Student: The target is a Ni/Fe hydrogenase from Balneolaceae.

Target sequence: MEKFLLIGVGNSGRADDGLGWLFLDEIKKRYPGIFITEYRYQLQVEDAELISHYDSVLFIDATQEKIPGGCALRPCESSGSFFYSSHLQSPEAIVYLSEELYGRTPVACTLHICGYEWELGEKPEKTALENLERALQLFHDTFFENAGPAIYKQKTEPVTL

Starting minibinder: MTELEFTEEMIEFYKKKVKEYRKLYEEYVKSGHPDAREAKQTLQLYKFFLGFWLHYRRYLLSQ

Folding the sequences together gives this model.
Amino acid sequence: MEKFLLIGVGNSGRADDGLGWLFLDEIKKRYPGIFITEYRYQLQVEDAELISHYDSVLFIDATQEKIPGGCALRPCESSGSFFYSSHLQSPEAIVYLSEELYGRTPVACTLHICGYEWELGEKPEKTALENLERALQLFHDTFFENAGPAIYKQKTEPVTL
Amino acid sequence: MTELEFTEEMIEFYKKKVKEYRKLYEEYVKSGHPDAREAKQTLQLYKFFLGFWLHYRRYLLSQ
């Protein structure tokens, strides 16, 4: 089965930490019926089983990283590194566990959206919402306008449509 | 051009890119080339885009 999963990670009660969920909300409005979506507060070990049923997974999450342009789509490489913290499991760890525990792993990327405000009970910050729109535009351009070169770390490699 | 026809063209494009970069990555690993990791990342991105277009074709055919 050729299956593509979107996983939005975050906490909508903590300002910009909700950007992954807001992204999914917009995707469902703009592309009704096209995508399989999952909302997660935090990734858990059980998600390794979930993603093992998919050929491709896009993780969407807010980041404190300063990214030129406010967002980036990056390959998600399997990593056996696992660290217990309030941030629990990384996408890279979940991809690793999918292969280790279930003998199958999807091809994965993470869409990072820059955030600035993380406090409980606060609304998303204005610039973060602009970055959300940039991420939605990047997604549209990448997957519906065939603008692939704009999202790669491979600076000199063209993606031709 | 129909959306399905366009989707099929994109599938063929990314299939060709995946084949090209699988071969390149394998050659780079064999030779110890310093760009082997970058080739692997590019291969992963082309596989990811191929996966999207295969999914979208399935969606279009289910309408």

Tutor: Every structure and effect here comes from comparing computed models, and none is measured.

Student: Quick sanity check on F13V, Q41R and T42Q together: gain, loss, or wash?

Tutor: A predicted wash, so the starting design remains the running best. On the binder's second helix, Arg41 replaces a hydrogen bond to target Glu77 with a salt bridge and also touches Pro75. Gln42 reaches target Pro158, while position 13, on the first helix, makes no lasting contact either way. The added contacts bring no net benefit.

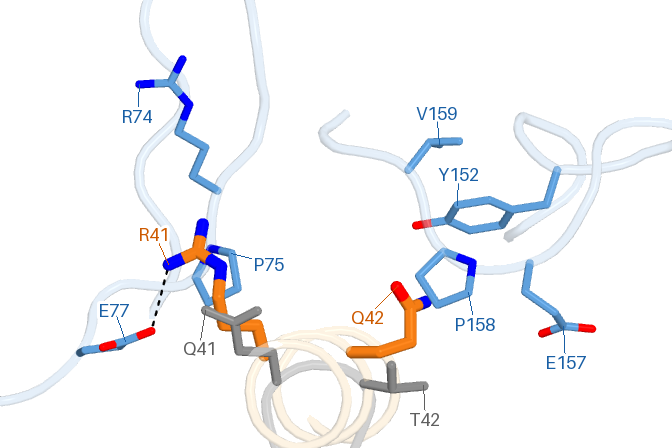
Q41R and T42Q near target Pro75, Glu77 and Pro158, with old side chains gray, new ones orange and target residues blue. Here and below, any dashes link polar atoms that lie close in one sampled model; some don't hold up in repeat predictions, and the text doesn't count them.

Student: Should Q41R alone be considered a gain-of-binding variant?

Tutor: No, predicted binding is neutral. This time Arg41 rests against target Pro75 without bridging to Glu77, and binder Phe6 loses target Asn146. That salt bridge seems undependable, perhaps because a long, flexible arginine has other places to settle.

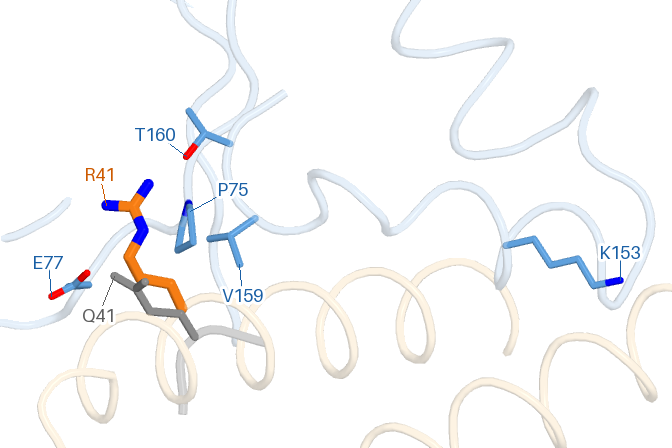
Q41R near target Pro75 and Glu77.

Student: Would you expect E38V, F48H and R57Y to help this binder engage the target?

Tutor: No, they should hinder engagement severely, and the model cannot place the binder reliably. Binder Phe48, on the second helix, normally fills a largely hydrophobic pocket that includes target Phe4, Val57, Leu58, Val107 and Phe143. Binder Glu38 and Arg57 have little or no target contact, so the smaller, more polar His48 is the likeliest cause, though it isn't isolated.

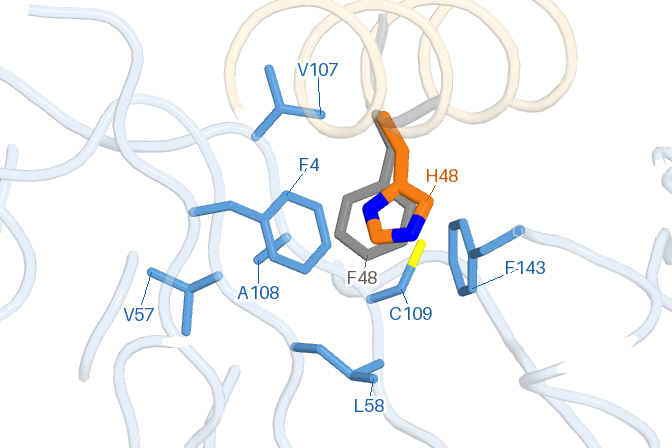
F48H overlaid on the running best's pose, among target Phe4, Leu58, Val107 and Phe143.

Student: Is the combination of Y46F, F48L and F52Y tolerated without loss of affinity?

Tutor: No, much of the predicted affinity is lost. Binder Leu48 keeps target Phe4, Cys109 and Phe143 and picks up Leu73, but loses Ser56 through Leu58, Val107 and Ala108. Binder Tyr52 retains its aromatic neighbors and adds a hydrogen bond to the target's Phe143 backbone, while position 46 stays out of contact. I suspect leucine underfills the pocket, although the other substitutions may contribute.

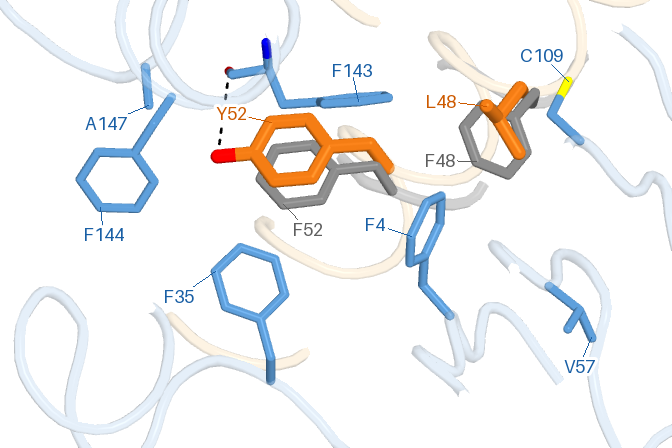
F48L and F52Y beside target Phe4, Phe35, Phe143 and Phe144.

Student: Does the variant with Y46W and G51A bind more tightly than the running best does?

Tutor: No, far less tightly in the prediction, and the contacts don't explain it. Binder position 46 still has no stable partner, and Ala51, like the glycine, only grazes target Phe4 and Ser56. A methyl group might crowd the helix's approach, but the bulky tryptophan could also be responsible.

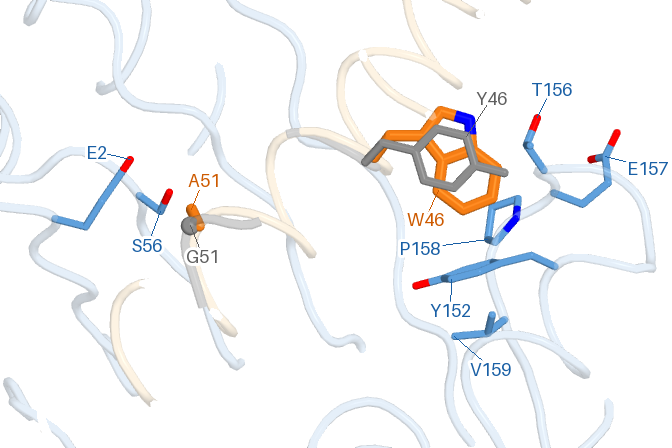
Y46W and G51A, with target Ser56, Tyr152 and Pro158.

Student: Do Y21S and L45I disrupt the binder's association with the target?

Tutor: No, predicted association is essentially unaffected. Binder position 21, on the first helix, stays off the interface. Ile45 keeps leucine's contact with target Pro75 and adds Tyr152. Elsewhere, the binder gains target Gly148 and Pro149 and loses Asn146. Similar aliphatic side chains seem interchangeable at 45.

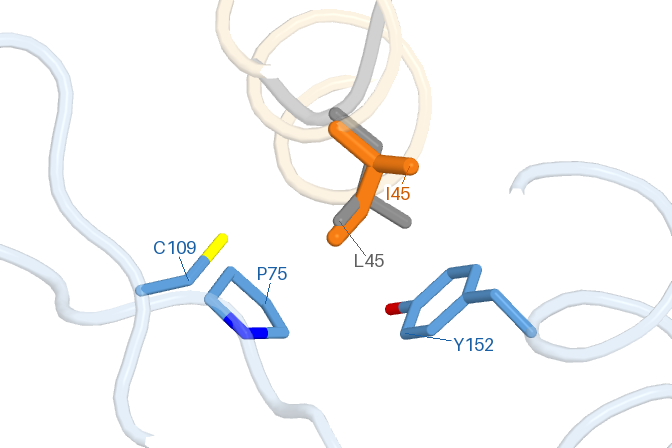
L45I near target Pro75 and Tyr152.

Student: Quick sanity check on Y14W with L45I: gain, loss, or wash?

Tutor: A wash in the model. Binder Ile45 again meets target Pro75. Trp14, on the first helix, reaches target Tyr152 where tyrosine had no firm contact, and binder Phe49 picks up target Thr156. Touching more of the target's tail makes no clear difference here.

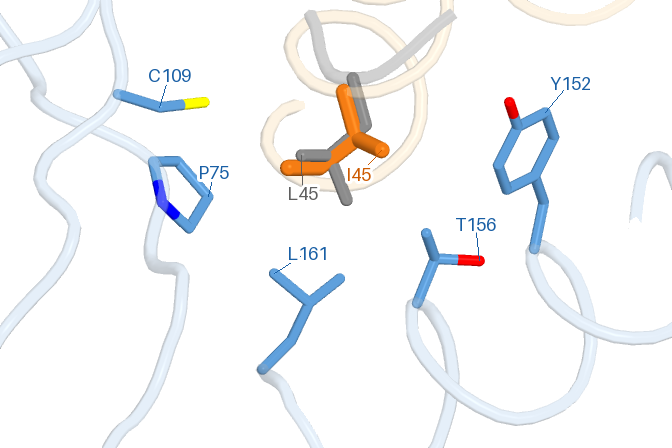
L45I with target Pro75, Tyr152 and Thr156.

Student: Should F6Q with E38H be considered a gain-of-binding variant?

Tutor: No, binding is predicted to be neutral, although the binder shifts position. Gln6 gives up phenylalanine's contact with target Asn146, and binder position 38 has no partner before or after. That contact near the binder's N-terminus appears dispensable.

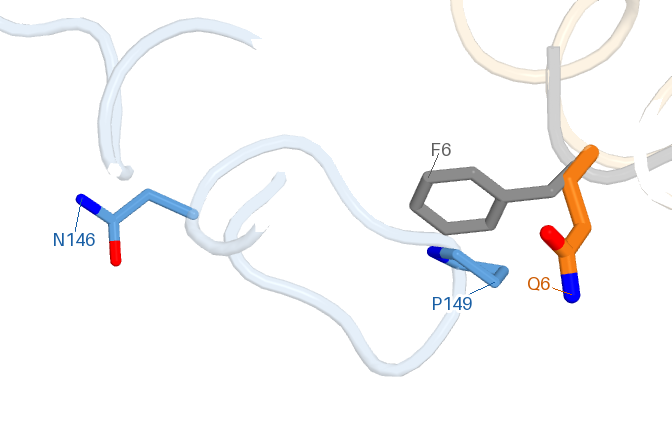
F6Q near target Asn146 and Pro149.

Student: Would you expect F48R to help this binder engage the target?

Tutor: No, it should hinder engagement drastically, and no trustworthy complex emerges. This substitution isolates binder position 48. Arginine removes the flat ring and offers a charge to a greasy pocket, where burial is costly. Together with the histidine and leucine variants, it suggests that the pocket needs both hydrophobicity and aromatic bulk.

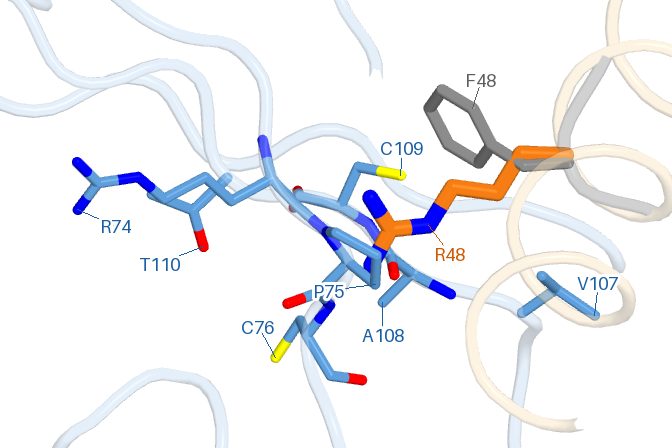
F48R overlaid on the running best's pose, near target Val107, Ala108 and Cys109.

Student: Is the combination of K47R, L54D and R57L tolerated without loss of affinity?

Tutor: No, predicted affinity drops and the binder shifts. Arg47 preserves lysine's contact with target Val107. Binder position 54 moves from target Glu2 to Lys3, Leu57 loses arginine's faint contact with Glu2, and binder Arg58 gains a salt bridge to it. Adding an acid and removing a base near that glutamate may be unfavorable, but the effects can't be separated.

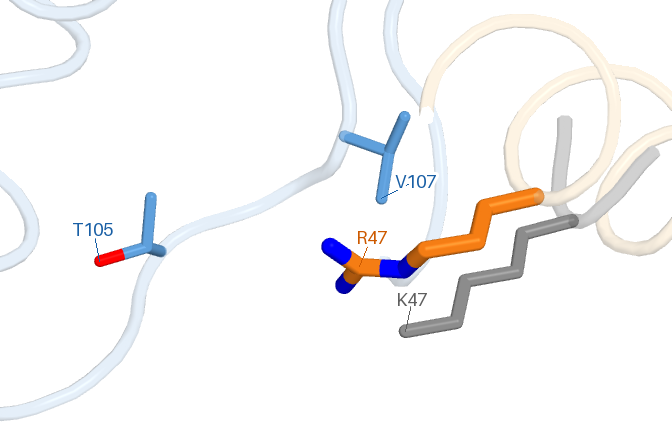
K47R near target Thr105 and Val107.

Student: Does the variant with F13K, Y21W and L45Y bind more tightly than the running best does?

Tutor: Yes, it is predicted to bind more tightly, and it becomes the running best. Where binder Leu45 touched only target Pro75, tyrosine also lies against Leu73, Arg74 and Cys109 and hydrogen-bonds to the Leu73 backbone. Binder positions 13 and 21 make no lasting contact in this model. A longer ring with a polar tip plausibly supplies what leucine and isoleucine cannot, though all three substitutions carry forward and share the credit.

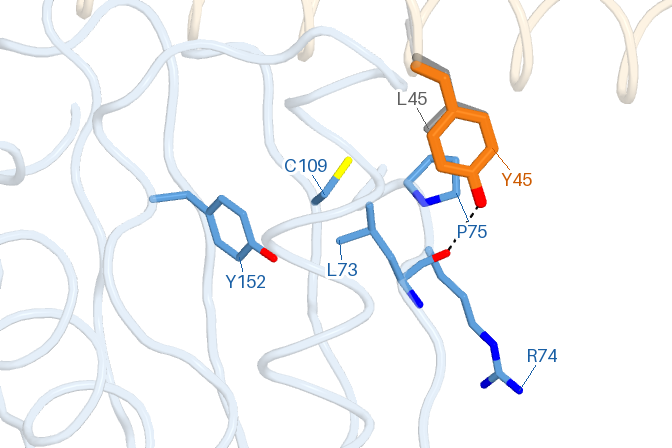
L45Y beside target Leu73, Arg74, Pro75 and Cys109.

Student: Do K13H, R37Q and G51T disrupt the binder's association with the target?

Tutor: Yes, predicted association is badly disrupted, leaving the binder's placement uncertain. Binder Lys13 has no firm contact to lose, but Gln37 cannot make arginine's salt bridge to target Glu77. Thr51 puts a branched side chain close to target Phe4 and Ser56. Both variants that enlarge Gly51 fare poorly, which suggests crowding, although neither changes it alone.

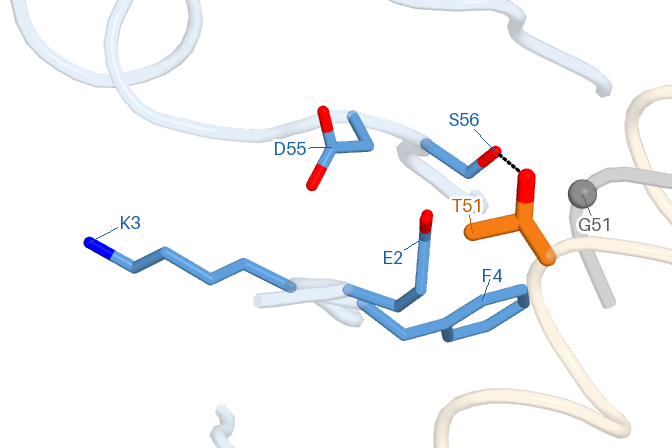
G51T near target Phe4, Asp55 and Ser56.

Student: Quick sanity check on Q44H: gain, loss, or wash?

Tutor: A predicted gain, making this the running best. On the second helix, His44 keeps glutamine's contact with target Pro75, adds Val107 and hydrogen-bonds to the Ala108 backbone, while binder Gln41 loses Pro75. The gain belongs to this one substitution, probably because a compact ring can both cover nonpolar surface and satisfy a backbone group at the rim of the pocket holding binder Phe48.

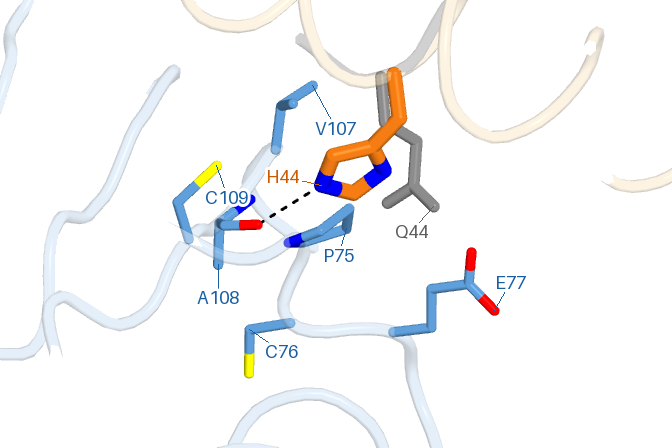
Q44H beside target Pro75, Val107 and Ala108.

Student: Should W53R with H55Y be considered a gain-of-binding variant?

Tutor: Yes, it gains predicted binding, and both substitutions join the running best. Binder Trp53 leaned on target Phe143, whereas arginine lies against Phe144 and hydrogen-bonds to the backbone of Phe143, Phe144 and Glu145. A target helix ends there, and exposed carbonyls suit a positive hydrogen-bond donor.

Binder Tyr55 keeps target Lys3, Phe4 and the Ile34 backbone bond, but loses Ile36 and the Phe4 backbone bond. Elsewhere, binder Tyr14 gains a bond to the target's Ala147 backbone, and binder Arg57 loses a salt bridge to target Glu2. Arg53 looks the likelier contributor, but it isn't tested alone.

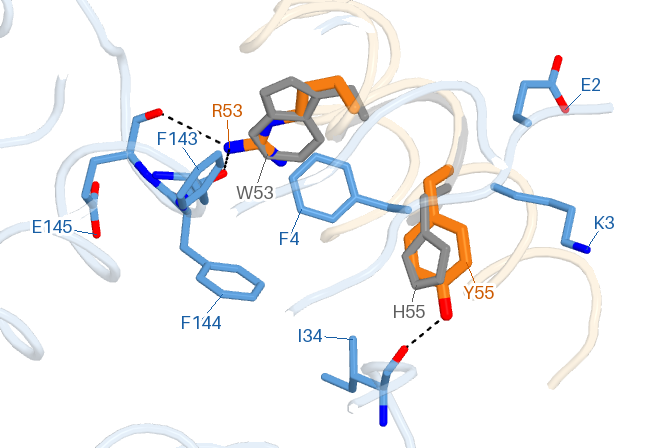
W53R and H55Y with target Phe4, Ile34, Phe143, Phe144 and Glu145.

Student: Would you expect Y59W to help this binder engage the target?

Tutor: No, predicted engagement seems unaffected, so Tyr59 stays. Near the binder's C-terminus, tryptophan keeps target Ile34 and adds contact with Gly33, including a backbone hydrogen bond. Meanwhile binder Arg53 loses its bonds to target Phe144 and Glu145, so the changes may cancel.

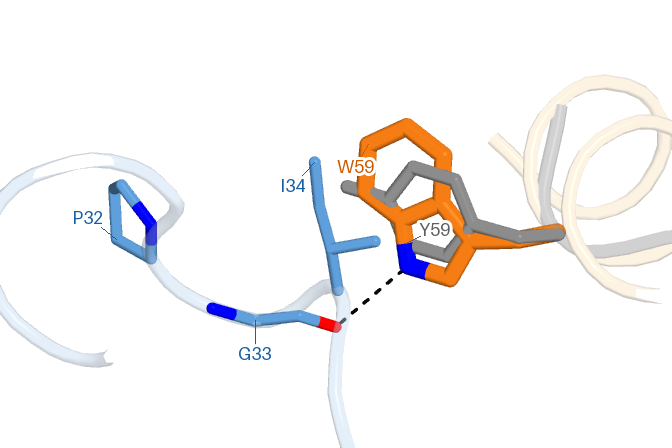
Y59W beside target Pro32, Gly33 and Ile34.

Student: Is F48R with F52M tolerated without loss of affinity?

Tutor: No, predicted affinity falls steeply, with no credible bound arrangement. Binder Phe48 is gone from its pocket, and Met52 removes the ring that sat among target Phe4, Phe35, Phe143 and Phe144. F48R is already very damaging alone, so this says little about methionine. The improved surroundings do not rescue the pair.

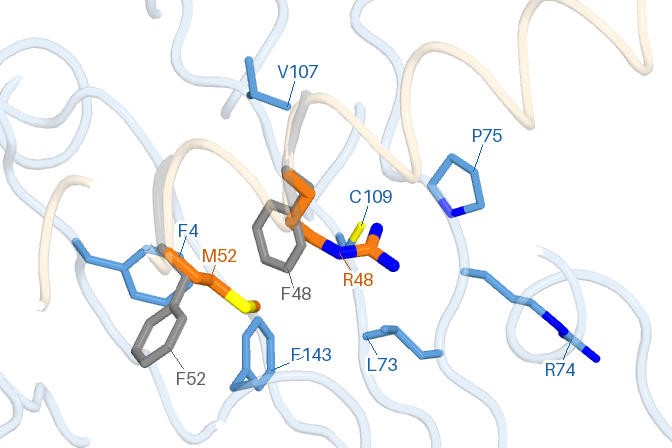
F48R and F52M overlaid on the running best's pose, near target Phe4, Val107 and Phe143.

Student: Which design comes out best overall?

Tutor: The one carrying F13K, Y21W, Q44H, L45Y, W53R and H55Y. It ranks far above the start, with a confidently predicted interface.

Its sequence is: MTELEFTEEMIEKYKKKVKEWRKLYEEYVKSGHPDAREAKQTLHYYKFFLGFRLYYRRYLLSQ

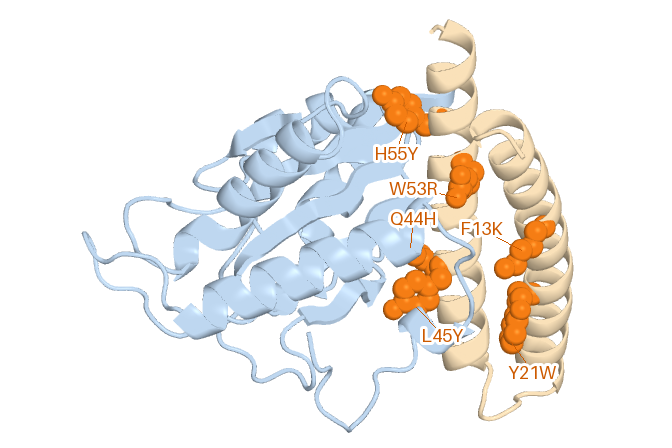
The whole final complex, with the target pale blue, the binder pale orange and side chains that differ from the start as orange spheres.

Student: What does this target want from a binder?

Tutor: The predictions favor a helix anchored by Phe48 in the pocket around target Phe4, Leu58, Val107 and Phe143, with Phe52 in the neighboring aromatic cluster. Around that core, they favor side chains that combine surface contact with hydrogen bonds to the target's backbone: His44 to Ala108, and probably Tyr45 to Leu73 and Arg53 to Phe143 through Glu145. The best design also pairs its Tyr55 with target Ile34 and its Arg37 with Glu77, though their separate value is unknown.

The models argue against charged, polar or smaller residues at binder position 48 and, more tentatively, against enlarging Gly51 or adding negative charge near target Glu2. Substitutions at the binder's periphery, such as positions 6, 41 and 59, change the contacts with little predicted effect on binding.